Antibody mutations at an interface with diphthamide biosynthesis protein 3

The target was the eukaryotic diphthamide biosynthesis protein 3: MGAYYDEIEIEDMVWDAEKRVYHYPCPCGDRFEISRQQLANYEDIATCPSCSLIIRVIYDPVSRHFVR

The starting antibody Fv, with its heavy (H:) and light (L:) chains each numbered sequentially, was: VH: EVQLVESGGGVVQPGRSLRLSCAASEFTFSNYAMHWVRQAPGKGLEWVALIYSNGSKKYYADSVKGRFTISRDNSKNTLYLQMNSLRAEDTAVYYCARLLPTRTRYYYDEEVWGQGTTVTVSS VL: EIVMTQSPAFMSATPGDKVNISCKASQDIRKFLNWYQQKPGEAAIFIIQEASYLAPGISPRFSGSGYGTDFTLTINNIESEDAAYYFCLQFFNSPYTFGGGTKVEIK

All structures and effects described here were computed by comparing predicted interfaces, and none was measured.

The first mutant, L:K31Y, was a poorer predicted binder than the starting design. The lysine, in CDR-L1, had lain against target D12 and formed a salt bridge with it. Tyrosine has no positive charge to offer an aspartate, which probably accounted for the loss, although the mutant could not be placed reliably on the target.

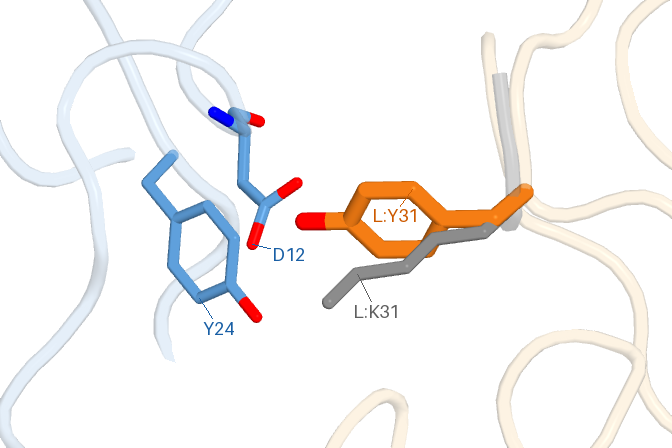
L:K31Y laid onto the earlier pose near target D12 and Y24, with the old side chain gray, the new one orange and target residues blue. These views use one predicted model apiece and draw its polar contacts as dashes; some don't hold up in repeat predictions, and the text doesn't count them.

H:T102L, in CDR-H3, was computed to be unfavorable. Leucine touched target Y24 and P25 just as threonine had, but nearby H:P101 lost contact with P25, and H:R105 lost its salt bridge to target D6. The larger side chain may have disturbed the rest of the loop.

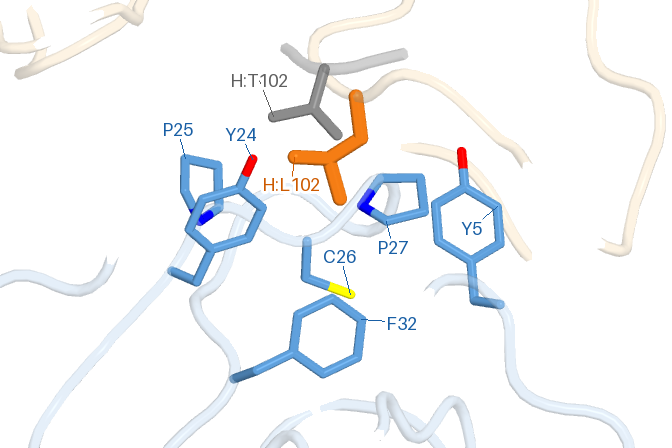
H:T102L with target Y5, Y24, P25, C26, P27 and F32.

The double mutant H:N31D + H:Y52N gave a large predicted loss. H:N31, in CDR-H1, had only grazed target P27 and C28, whereas H:Y52, in CDR-H2, had rested on G29 and D30. No dependable pose emerged, and this mutant alone could not apportion the loss between the added charge and the missing ring.

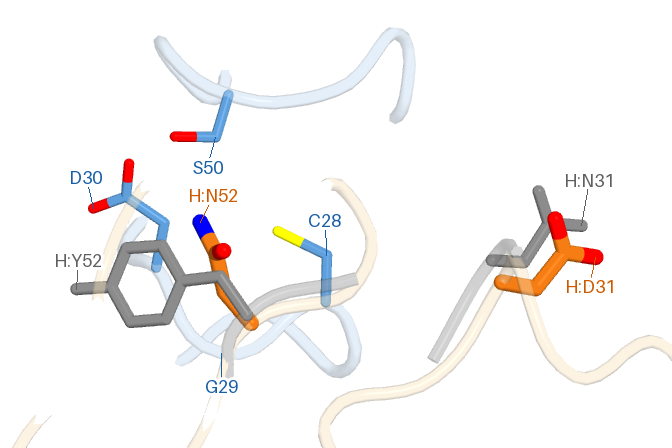
H:N31D + H:Y52N with target C28, G29, D30 and S50.

On its own, H:Y52N was also disfavored by the calculation, though less severely. Its pose was again uncertain, but asparagine was probably too short to replace a ring lying across target G29 and D30. The comparison suggested that aspartate at H:31 had added a cost of its own in the double mutant.

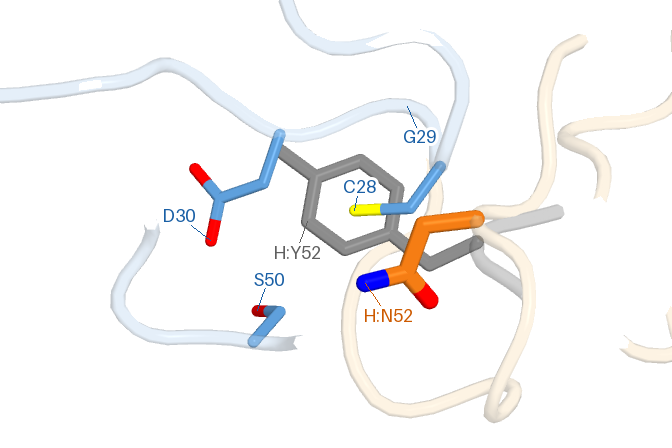
H:Y52N with target C28, G29, D30 and S50.

H:S53W was computed to be strongly unfavorable. The serine, in CDR-H2, had sat against target C28, with a hydrogen bond joining their backbones. Such a bond demands a close approach, which a bulky indole could plausibly prevent, but the mutant yielded no trustworthy pose in which to check this.

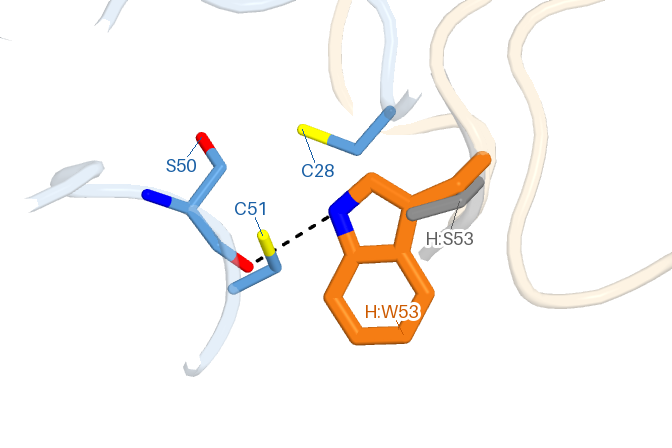
H:S53W with target C28, S50 and C51.

At the same position, H:S53Y brought a predicted loss, smaller than that with tryptophan. It too left the binding geometry unresolved. Together, the two aromatic mutants suggested that there was little room beside target C28.

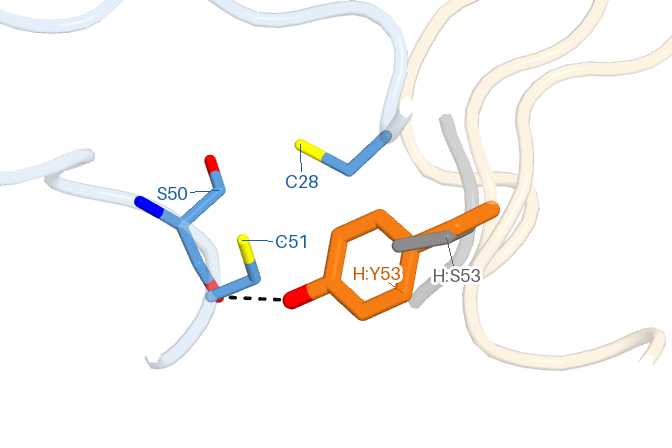
H:S53Y with target C28, S50 and C51.

H:R105K, in CDR-H3, was computed to be about neutral and was not kept. Arginine had formed salt bridges with target D6 and E7. Lysine retained the bridge to E7 and still touched D6, while H:T104 lost a hydrogen bond to the backbone of target Y5. Either positive side chain seemed adequate for this acidic stretch.

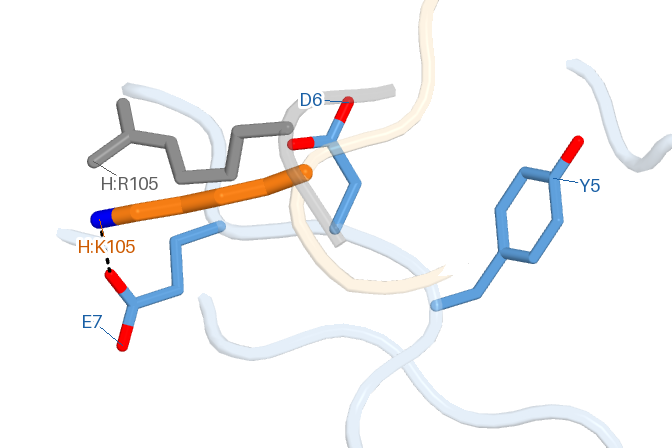
H:R105K with target Y5, D6 and E7.

L:R30Y, in CDR-L1, produced a predicted gain and became the best design so far. Both the old and the new side chain contacted target V14, so the contacts did not directly explain the result. An aromatic ring may simply have been a better neighbor for a nonpolar valine than a charged arginine was. The gain came despite the loss of the hydrogen bond from H:T104 to target Y5.

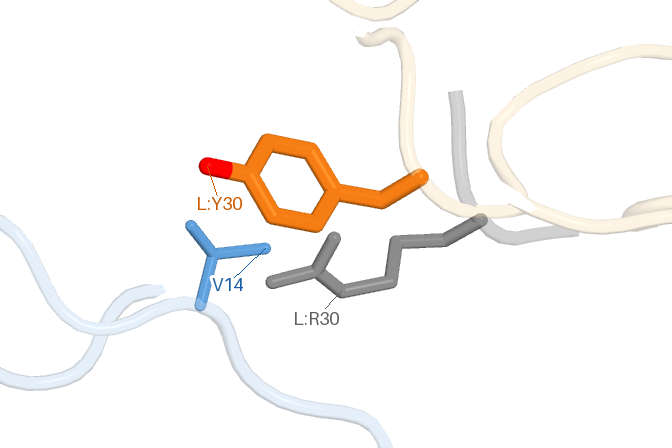
L:R30Y with target V14.

Added to that design, H:Y52N + H:T102A was a poorer predicted binder. Alanine preserved the contacts with target Y24 and P25, but asparagine only brushed C28, G29 and S50, where tyrosine had covered G29, D30 and S50. H:A33 also lost its packing against C28, and H:N54 its hydrogen bond to the S50 backbone. New salt bridges, from H:K57 to target D30 and from H:R105 to E9, did not compensate. The result agreed with the earlier cost of H:Y52N and left the alanine's effect unknown.

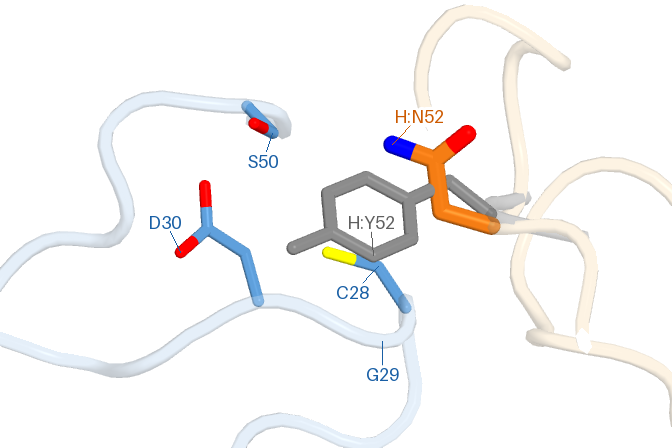
H:Y52N with target C28, G29, D30 and S50.

The calculation favored H:T104R + L:F92Y over the best design so far, and both mutations were carried forward. In CDR-L3, tyrosine kept the phenylalanine's contact with target V14 and its backbone hydrogen bond to R31, and added packing and a hydrogen bond with H23. In CDR-H3, threonine had rested on target Y5, while arginine made only glancing contact with Y5 and D6. The new hydroxyl offered a visible explanation, but a positive charge near the acidic stretch might also have helped, and neither mutation was tested alone.

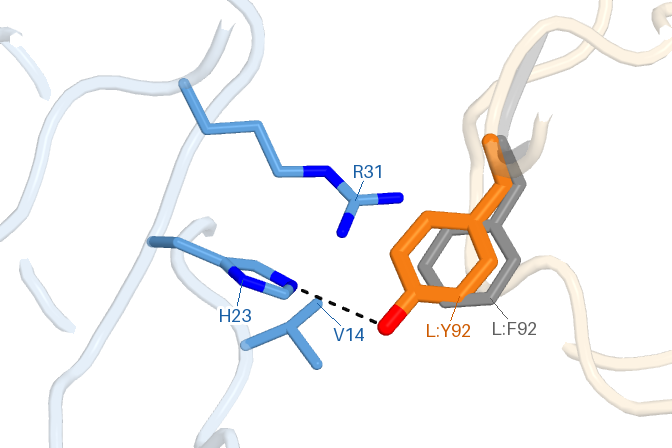
L:F92Y with target V14, H23 and R31.

H:S53A made essentially no predicted difference, so serine stayed. Alanine kept both the backbone hydrogen bond and the packing with target C28. Set beside the tryptophan and tyrosine mutants, this implied that small size mattered here and the serine hydroxyl was dispensable.

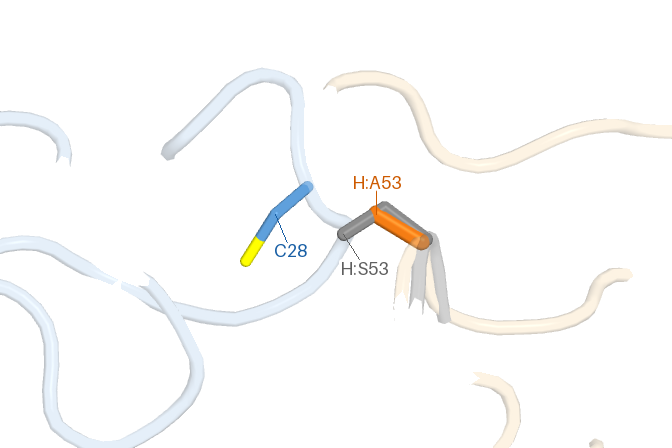
H:S53A with target C28.

H:R103K + L:Y92R was computed to be unfavorable. In CDR-H3, lysine preserved the arginine's salt bridge to target D12 and added a backbone hydrogen bond to Y24. At L:92, arginine kept the backbone bond to target R31 but gave up the contacts with V14 and H23, and brought its positive charge close to that of R31. Lost packing and repulsion made L:Y92R the likelier cause, though it was not isolated. A salt bridge gained between H:R105 and target E7 did not offset the loss.

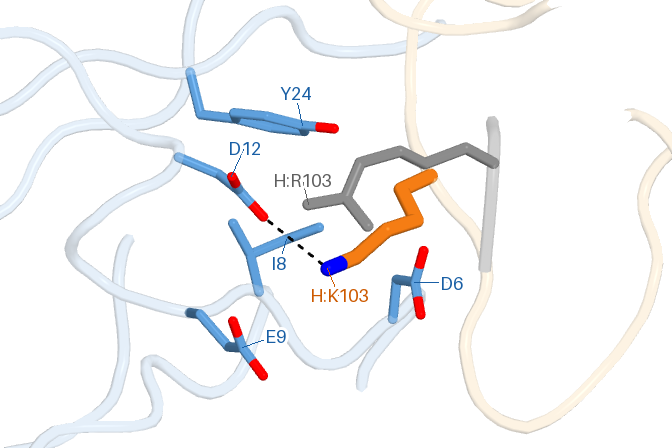
H:R103K with target D6, I8, E9, D12 and Y24.

For H:Y52R, the result was a predicted loss. Arginine still lay against target G29 and D30, and it formed a salt bridge with D30 and a hydrogen bond with S50, so the contacts alone did not explain the outcome. Since asparagine had also been disfavored, the flat, rigid tyrosine ring may have been worth more here than new polar bonds, which must compete with water.

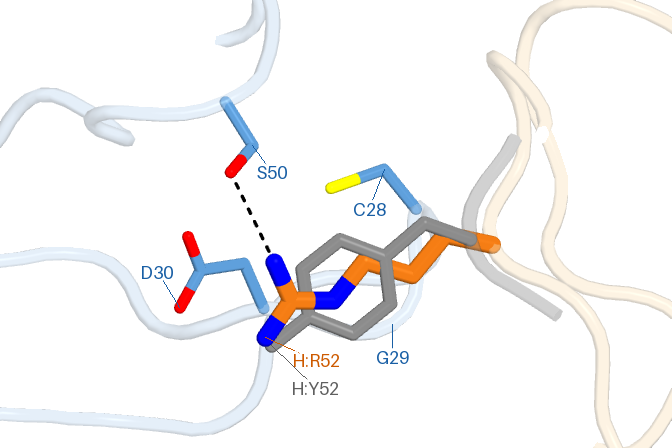
H:Y52R with target C28, G29, D30 and S50.

L:E50W, in CDR-L2, was disfavored by the calculation. Glutamate had made a hydrogen bond with target Y24. Tryptophan replaced it with packing against Y24 and P25, while L:F32 lost its own contact with Y24. The indole apparently sacrificed a polar bond only to compete with a ring already in place.

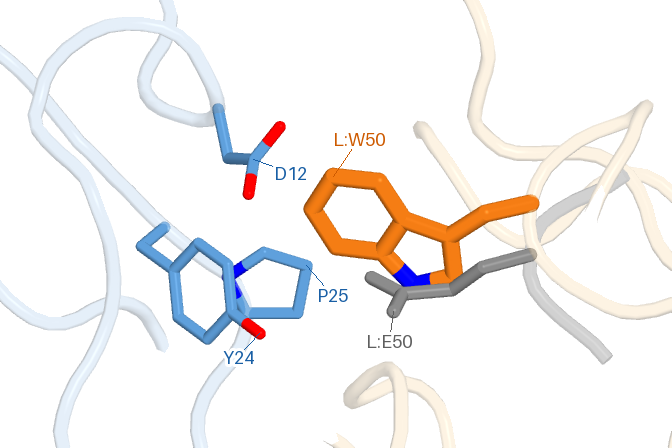
L:E50W with target D12, Y24 and P25.

H:N31M was a better predicted binder and became the best design so far. Whereas asparagine had scarcely reached target P27 and C28, methionine settled against Y5 and L53. Its flexible, nonpolar side chain probably suited this hydrophobic patch, a reading consistent with the apparent cost of aspartate here. H:R105 also gained a salt bridge to target E9.

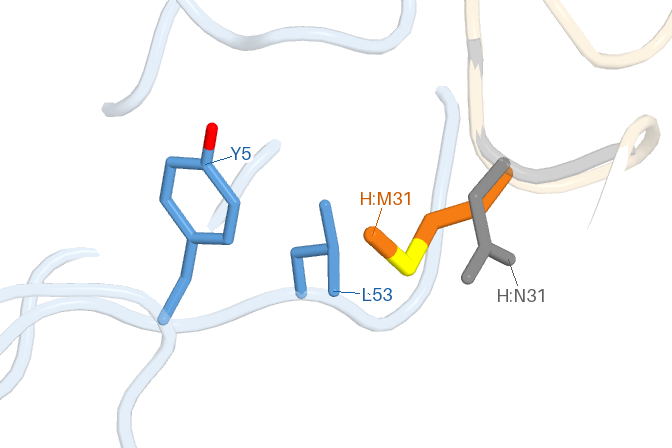
H:N31M with target Y5 and L53.

H:A33F + H:S56G led to a large predicted loss. Alanine, in CDR-H1, had touched target C28 and shared a backbone hydrogen bond with P27. Phenylalanine contacted P27, C28 and L53, but that bond disappeared and the pose shifted, separating H:M31 from Y5 and L53, and H:Y32 from P27. In CDR-H2, serine had been only marginally in contact with target S50, and glycine made no consistent contact. Crowding by the ring seemed the likelier cause, although a more flexible CDR-H2 could have contributed.

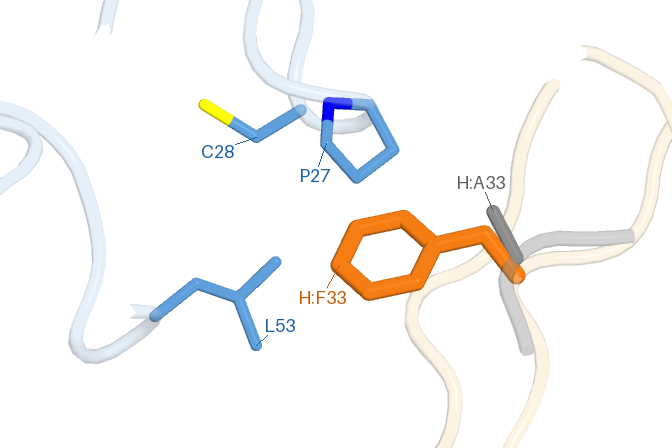
H:A33F with target P27, C28 and L53, the old binder laid onto the new pose.

The best design overall carried H:N31M + H:T104R + L:R30Y + L:F92Y. It showed a large predicted gain over the start, and its interface was modelled with confidence: VH: EVQLVESGGGVVQPGRSLRLSCAASEFTFSMYAMHWVRQAPGKGLEWVALIYSNGSKKYYADSVKGRFTISRDNSKNTLYLQMNSLRAEDTAVYYCARLLPTRRRYYYDEEVWGQGTTVTVSS VL: EIVMTQSPAFMSATPGDKVNISCKASQDIYKFLNWYQQKPGEAAIFIIQEASYLAPGISPRFSGSGYGTDFTLTINNIESEDAAYYFCLQFYNSPYTFGGGTKVEIK

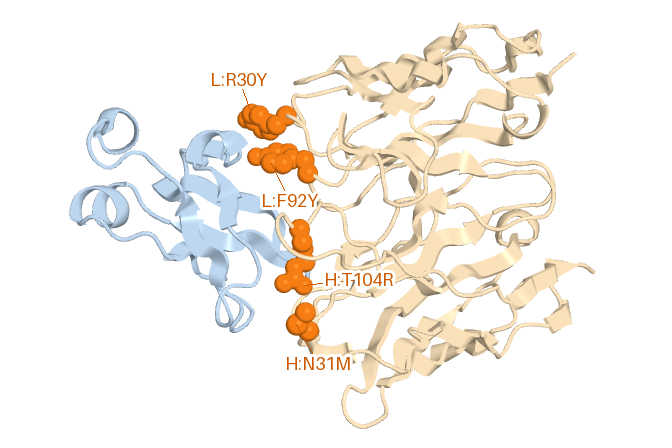
The whole final complex, with the target pale blue, the binder pale orange and side chains that differ from the start as orange spheres.

Overall, the predictions favored small residues at H:33 and H:53, whose backbones bonded to target P27 and C28. Around that close approach, they favored methionine at H:31 against target Y5 and L53, and tyrosine at H:52 over G29, D30 and S50. Target Y24 and P25 were best served by threonine at H:102 and glutamate at L:50, alongside the ring of L:F32. The preferred design also placed tyrosine at L:30 against target V14 and at L:92 against H23 and R31. At the acidic residues, the predictions supported a positive charge, with lysine at L:31 for target D12 and arginine or lysine at H:105 for the stretch from D6 to E9.

The calculations argued against bulk beside target P27 and C28, larger hydrophobic residues at H:102 and L:50, and removal of the H:52 ring or the L:31 charge. Less certainly, because the mutations were made in pairs, they also disfavored a negative charge at H:31 and a positive one next to target R31.